A Helical Minibinder for a Cyanobacterial Nucleotide Binding Protein

The starting design was a 75-residue minibinder that rested its first and third helices against a mostly helical patch of its target, a CobQ/CobB/MinD/ParA nucleotide binding domain-containing protein from Cyanophyceae. Every structure and binding outcome described here was computed rather than measured.

Target sequence: MIKIVVNATKGGVGKTTVATNIALLLAQQNKRVWALDLAGRGRMARFLESTSYFNNSTNKIDIPETETLPDSFSGASDYDFLVADTDDYYKVPATIVTQRGWRLIIPIVPDDSVGVEDIVEETASLLNFGLLTNLVPRARIVVNNRHHNDNYEQLYHQVYKQVEAASIDEFLSNQWLPFVNLSPFDFTSDEVFSKTLGSVLSELGI

Starting binder sequence: SADDRRETKEFKQIINNGFDDLEKQVRAKPASKALTQELADLRKEFEEANPSPQKPVLAAGNRLGLIMKKYRRSR

The predicted pose of the binder on its target:
């Protein structure tokens, strides 16, 4: 089972939407997905349950009731993927970057320059801490065009300069997630979004 | 809390193992005098501060990780 966590050091970056769409994309590829909603509000669970895919008889996504990261995954052997969404910005991500078998996705929204600087600084602390192990963290920083900005290539280059200055440019994805004008939370019908998200997953060996 | 103290202890163990591992690598394949001194100074600072909150512990790990990157690039 491959374990994926979507994490951010700040709200408003589209973390839960990205986690939801990873689960949907994998399940639409006929993968069995265990969706862990650790954010404490049940937001990813609510997003998934509102989609037509989840309510179809061919649904391959199960949502266990849990409030914490499990100590053991032996009960999840029937799943191909675990996709977690968490609002714990310190303990869970610090544990995960030092463990084998996790994939970490960190969305950044470049339209908030103050938020970008803070996210890059805290992400650098996390990823460089993880580099102390014999395991290179399998992590990608992903630029997310959540607010529809026409100058997104320029904003991507600004993020690149910030991650480079923080010595974490090796973790920046070469893809950015496009704006999708779809309601509600299922963006997988957009071909560009799905291809781009698939490319990000491929950078993490998925 | 008890969980916070246990997790802080685990993070400190990762940092101490990182120091031991990098020092072993430097003994086998020496770094510059400046980088060797930076590593020694950081370890002394970390041991004397003995940080307890999780943010200062992670910040020390970040500083060690940066030294490790400099070492790998200088090889």
């Amino acid at each position: 089972m491959i374990k994926i966590v979507v994490n951010a050091t700040k709200g408003g970056v589209g973390k839960t939407t990205v986690a939801t769409n990873i689960a949907l994309l994998l399940a639409q590829q006929n993968k069995r997905v265990w969706a862990l909603d650790l954010a404490g509000r049940g937001r990813m669970a609510r997003f998934l349950e509102s989609t037509s895919y989840f309510n179809n008889s061919t649904n391959k996504i199960d949502i266990p009731e849990t409030e914490t990261l499990p100590d053991s995954f032996s009960g999840a052997s029937d799943y191909d993927f675990l996709v977690a969404d968490t609002d714990d910005y310190y303990k869970v991500p610090a544990t995960i970057v030092t463990q084998r078998g996790w994939r970490l996705i960190i969305p950044i929204v470049p339209d908030d320059s103050v938020g970008v600087e803070d996210i890059v600084e805290e992400t650098a602390s996390l990823l460089n801490f993880g580099l102390l192990t014999n395991l290179v963290p399998r992590a990608r920083i992903v630029v997310n065009n959540r607010h529809h900005n026409d100058n997104y290539e320029q904003l991507y280059h600004q993020v690149y300069k910030q991650v480079e200055a923080a010595s974490i440019d090796e973790f920046l994805s070469n893809q950015w997630l496009p704006f999708v004008n779809l309601s509600p939370f299922d963006f997988t019908s957009d071909e560009v979004f799905s291809k781009t998200l698939g490319s990000v997953l491929s950078e993490l060996g998925i | 809390s008890a969980d916070d103290r246990r997790e802080t202890k685990e993070f400190k163990q990762i940092i101490n193992n990182g120091f031991d591992d990098l020092e072993k690598q430097v003994r086998a394949k020496p770094a510059s005098k400046a980088l060797t001194q930076e590593l020694a100074d950081l370890r002394k600072e970390f041991e004397e501060a003995n940080p307890s909150p999780q943010k200062p512990v992670l910040a020390a790990g970040n500083r060690l990780g940066l030294i490790m990157k400099k070492y790998r690039r200088s090889r």

On binder helix 1, Phe11, Ile14 and Ile15 gathered around target Phe129, while Asp4 and Glu7 formed salt bridges with target Lys91. On helix 3, Leu58 joined the hydrophobic cluster, Leu64 and Met68 lay against target Leu132, Lys55 paired with target Glu122, and Asn62 hydrogen-bonded to target Asn128.

1. G65Y strengthened predicted binding to the target. The glycine on helix 3 had only grazed target Asn128 and Leu132, whereas the tyrosine packed against Asn128 and Leu131. Binder Met68 lost its packing on target Leu132, and binder Lys69 let go of target Leu131 and the Ser167 backbone, but the surface covered by the ring apparently outweighed these losses. The mutation was kept.

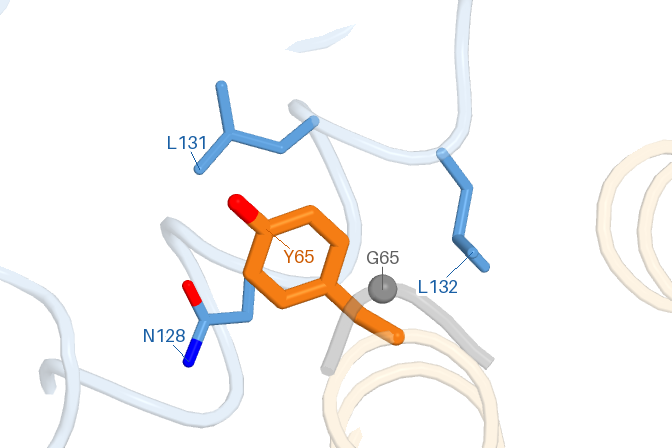
G65Y beside target Asn128, Leu131 and Leu132, with the old residue in gray, the new one in orange and the target's in blue. Here and below, any dashes link polar atoms that lie close in one sampled model; the discussion ignores those that don't recur across predictions.

2. With D4F and K69S, predicted affinity fell below that of the best design so far. Binder Asp4 gave up its salt bridge to target Lys91, and binder Lys69 its remaining hydrogen bond and packing with target Ser167. Neither replacement found a lasting partner, so either loss may have mattered. Both mutations were dropped.

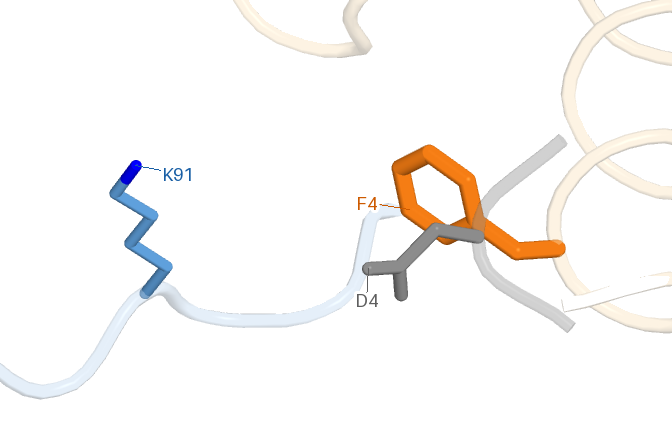
D4F beside target Lys91.

3. The L64F mutant was predicted to bind far more weakly than the best design so far. Binder Leu64 had rested on target Leu132, but the mutant could not be placed reliably on the target. The ring may have been too bulky, though no contacts were available to show this. Leucine stayed.

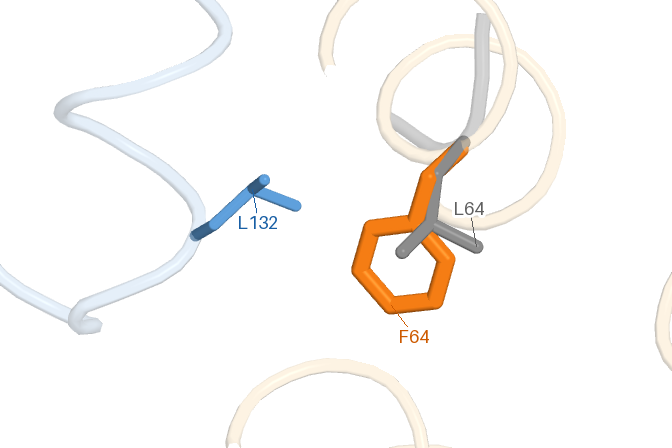
L64F beside target Leu132.

4. Given E7T and L64V, binding was expected to be essentially unaltered. Binder Thr7 still touched target Lys91 without the glutamate's salt bridge, and binder Asp3 formed a bridge to that lysine, perhaps in compensation. The smaller Val64 preserved the binder's contact with target Leu132. Neither mutation was carried forward.

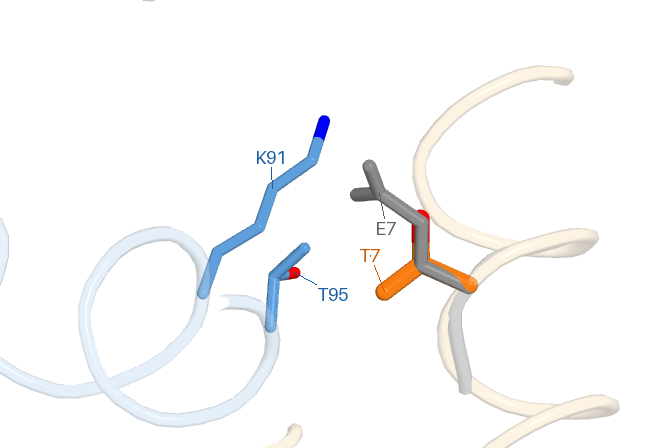
E7T beside target Lys91 and Thr95.

5. The pairing of K55H and N62L severely impaired modelled binding. Binder Lys55 had offered a salt bridge to target Glu122 and a hydrogen bond to target Tyr90, and binder Asn62 a hydrogen bond to target Asn128. Histidine is shorter than lysine and mostly neutral, and a leucine side chain cannot hydrogen-bond, so lost polar contacts were a plausible cause. No dependable complex emerged, and the pair was set aside.

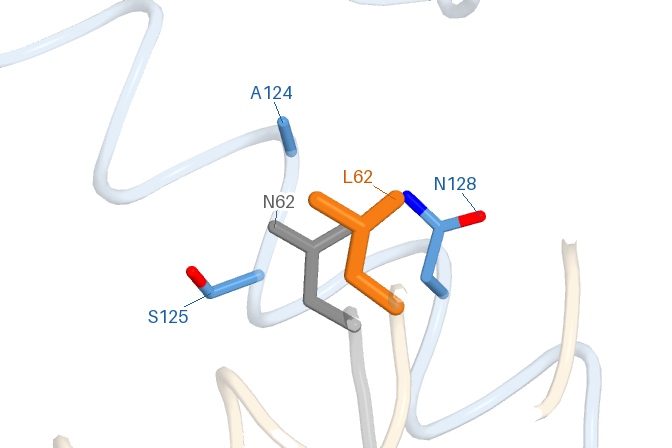
N62L beside target Ala124, Ser125 and Asn128.

6. E7W left predicted binding about unchanged. The tryptophan on helix 1 lay against target Lys91 and Thr95, and binder Phe11 also reached Lys91, but the glutamate's salt bridge was gone. As with threonine, the position seemed able to do without a negative charge. The mutation was not kept.

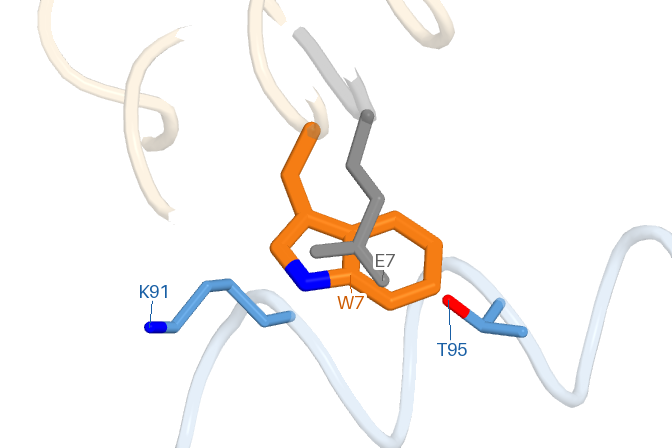
E7W beside target Lys91 and Thr95.

7. With N62S and M68K, the computed affinity of the binder rose. Binder Ser62 held on to the contact with target Ser125 and the hydrogen bond to target Asn128 using a shorter side chain. Binder Met68 had hardly reached target Leu132, whereas the lysine hydrogen-bonded to Asn134 in a target loop. Binder Leu58 also gained contact with target Tyr90. The new hydrogen bond may have helped, but the mutations were not tested separately, and both were kept.

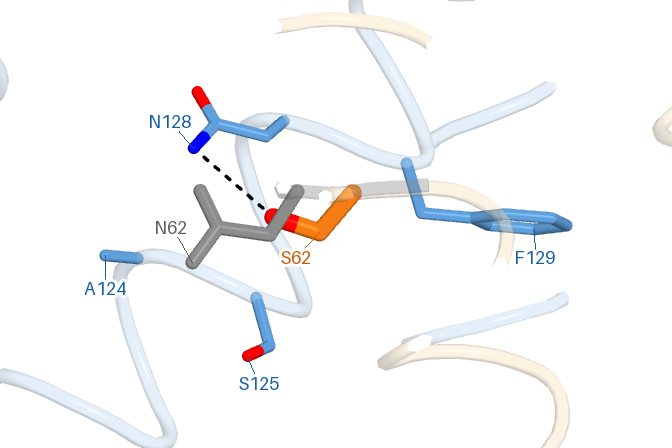
N62S beside target Ala124, Ser125, Asn128 and Phe129.

8. For the F11Q and I14L mutant, predicted binding was weaker than that of the best design so far. Binder Gln11 still met target Phe129 but lost Ala94 and Thr95, while binder Leu14 retained target Thr133 and lost Thr98 and Phe129. A polar side chain and a differently branched one appeared to have thinned the hydrophobic cluster. Both were discarded.

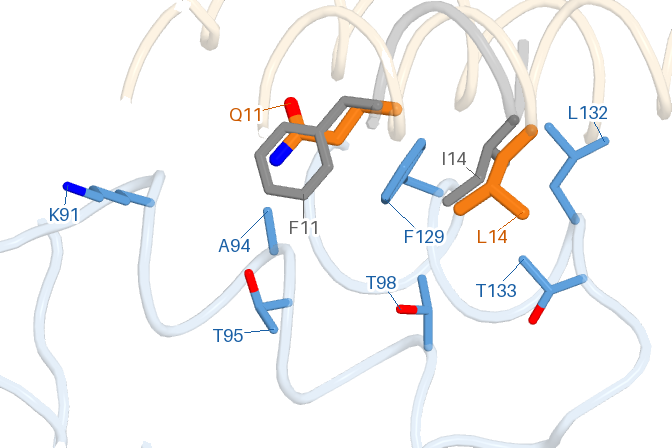
F11Q and I14L near target Ala94, Thr95, Thr98, Phe129 and Thr133.

9. Given I14M and I15V, binding was expected to be greatly diminished. Both binder isoleucines had leaned on target Phe129, with Ile14 also touching target Thr98 and Thr133. The mutant's placement was too uncertain to yield contacts. Since both replacements were nonpolar, the result suggested that shape mattered here as well as hydrophobicity. The isoleucines stayed.

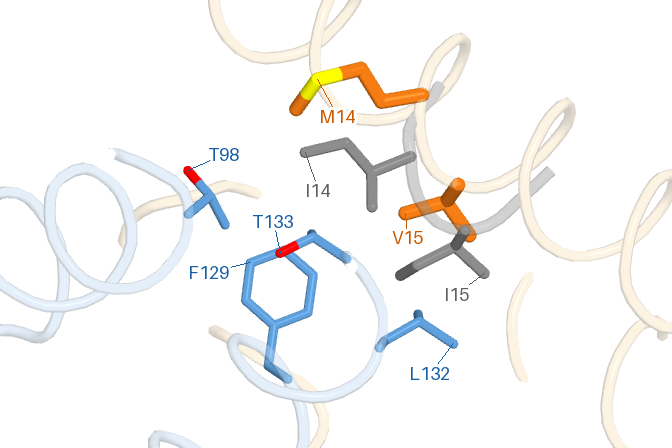
I14M and I15V overlaid on the earlier design's pose, near target Thr98, Phe129, Leu132 and Thr133.

10. Together, S62D and L64V sharply impaired predicted binding, and no trustworthy arrangement of the complex was found. Binder Ser62 had engaged target Ser125 and Asn128, and binder Leu64 target Leu132. Because L64V had been tolerated in mutant 4, suspicion fell on the aspartate, whose charge would be costly to bury, although it was never tested alone. Neither mutation was retained.

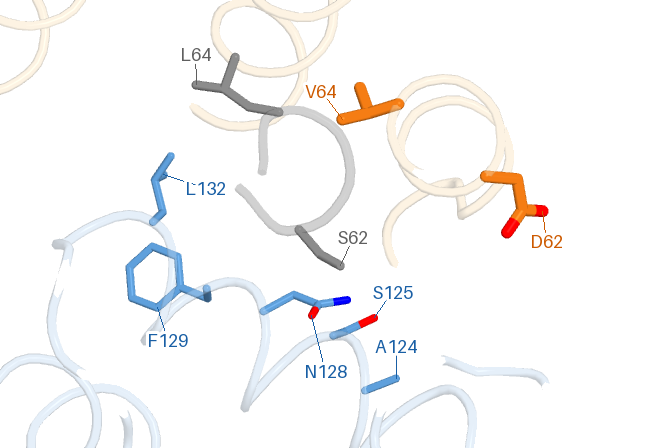
S62D and L64V overlaid on the earlier design's pose, near target Ser125, Asn128, Phe129 and Leu132.

11. R6E and K55I left modelled binding much as it was. Binder position 6 had no persistent target contact with either side chain. Binder Ile55 lost the lysine's salt bridge to target Glu122 and its packing on Tyr90, while binder Phe11 and Ile14 slipped off target Thr95 and Thr133, respectively. The contacts did not explain why these losses carried no net cost. The pair was not adopted.

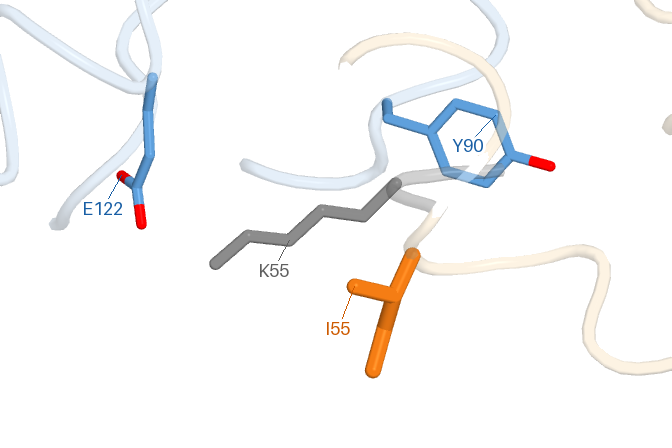
K55I beside target Tyr90 and Glu122.

12. With S1N and D3G, predicted affinity stayed roughly where it was. Both positions lay at the binder's amino terminus, one in a loop and one early in helix 1. Neither held a stable target contact before or after, which probably explained the indifference. The mutations were left behind.

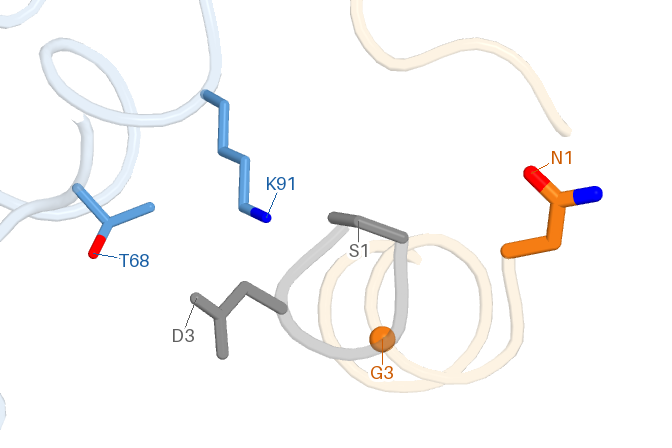
S1N and D3G with target Thr68 and Lys91.

13. The R6E mutant was predicted to bind more strongly than the best design so far. The contacts offered no explanation, since neither arginine nor glutamate engaged the target and binder Ile14 lost its contact with target Thr133. Reversing the charge may have improved longer-range electrostatics or stabilized the start of helix 1. Comparison with mutant 11 suggested that K55I had cancelled this benefit there. R6E was kept.

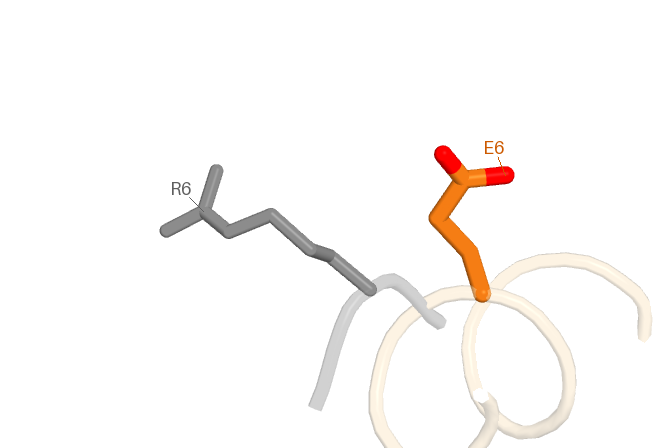
R6E with the old binder overlaid on the new pose and no target residue near enough to draw.

14. Given I14F, binding was expected to be much diminished. Binder Ile14 had touched target Phe129, and the phenylalanine reached target Thr98 and Thr133 as well, so lost contacts could not account for the result. The ring may have strained the fit in a space suited to isoleucine, consistent with the poor showing of the mutants carrying leucine or methionine there. The mutation was rejected.

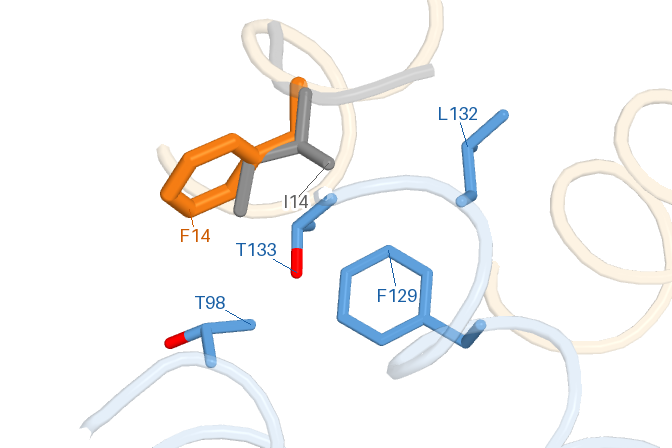
I14F beside target Thr98, Phe129, Leu132 and Thr133.

15. The combination of F11I and L64F greatly impaired computed binding. Binder Ile11 still met target Ala94 and Phe129, and binder Phe64 still met target Leu132. Elsewhere, binder Glu7 gained a hydrogen bond to the target's Ala94 backbone, but binder Ser62 lost its packing on target Ser125 and binder Lys68 its bond to target Asn134. L64F had been damaging alone and might have sufficed again, leaving the effect of F11I unclear. Both were dropped.

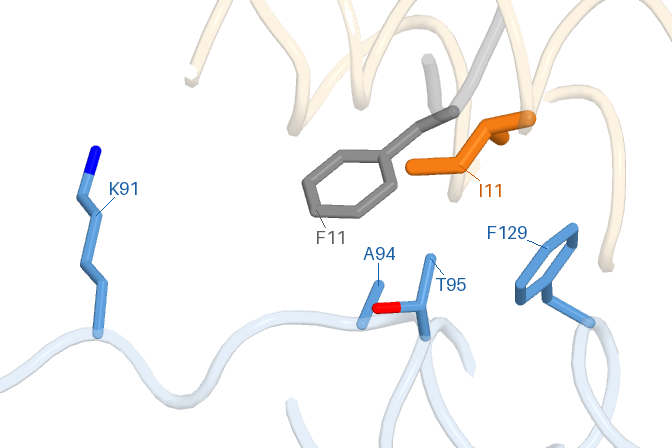
F11I beside target Lys91, Ala94, Thr95 and Phe129.

16. E7L and L58I strengthened predicted binding. Binder Glu7 by then only brushed target Lys91, whereas leucine packed against it, presumably along the lysine's nonpolar stem. Binder Ile58 retained target Tyr90, Ala94 and Phe129 while giving up Ser125. A better nonpolar fit at either position could have produced the gain, and both mutations were carried forward.

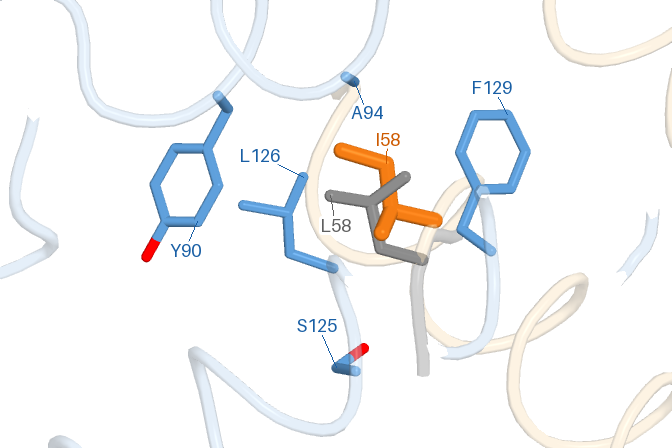
L58I beside target Tyr90, Ala94, Ser125, Leu126 and Phe129.

17. With F11L and Y65A, modelled affinity fell. Binder Leu11 kept target Phe129 but lost Ala94 and Thr95, and binder Ala65 kept target Asn128 and Leu132 but lost Leu131. Binder Leu7 and Gln54 also left target Lys91. New contacts from binder Ile14 to target Leu132 and Thr133, and from binder Ile58 to target Leu126, apparently could not make up for removing both rings. Neither mutation was kept.

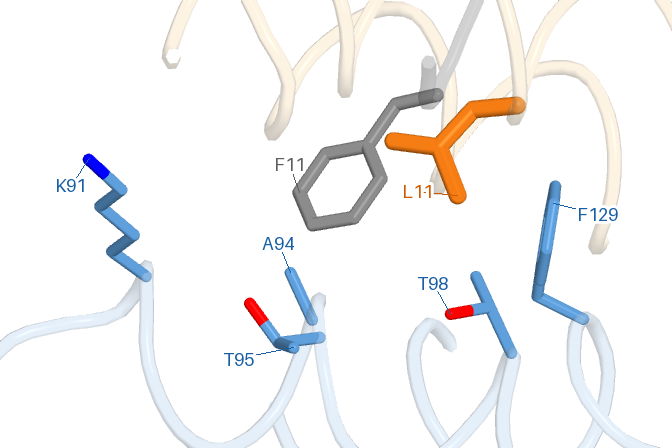
F11L beside target Lys91, Ala94, Thr95, Thr98 and Phe129.

The best design overall was mutant 16, which carried R6E, E7L, L58I, N62S, G65Y and M68K. It was predicted to bind far better than the starting design, and its interface was modelled with confidence.

Final binder sequence: SADDRELTKEFKQIINNGFDDLEKQVRAKPASKALTQELADLRKEFEEANPSPQKPVIAAGSRLYLIKKKYRRSR

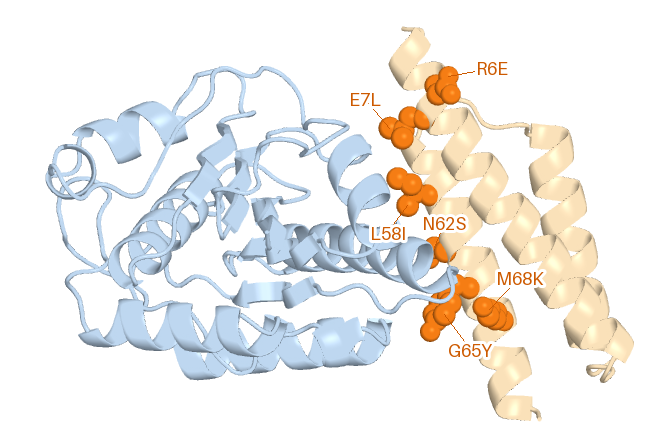
The final complex, with the target in pale blue, the binder in pale orange and side chains that differ from the start as orange spheres.

Against this target, the predictions favored a closely fitted hydrophobic cluster around target Phe129 and Ala94, built from binder Phe11 and isoleucines at 14, 15 and 58. Beside it, they favored a modest aliphatic side chain at binder position 64 against target Leu132, and a tyrosine at 65 covering target Asn128, Leu131 and Leu132.

Around that core, the preferred binder offered a small, neutral hydrogen-bonding Ser62 to target Asn128, a positive Lys55 to target Glu122, and an acidic Asp4 to target Lys91. Binder position 7 tolerated varied side chains against that lysine. Leucine there and lysine at 68 were each favored only as part of a pair, and the hydrogen bond from Lys68 did not persist in the final model. Binder Glu6 was favored without any steady target contact.

The predictions argued most directly against phenylalanine at binder positions 14 and 64. Paired mutations also cautioned against replacing Phe11, reshaping Ile14 and Ile15, placing aspartate or leucine at 62, and removing the polar contacts of Asp4 and Lys69 together.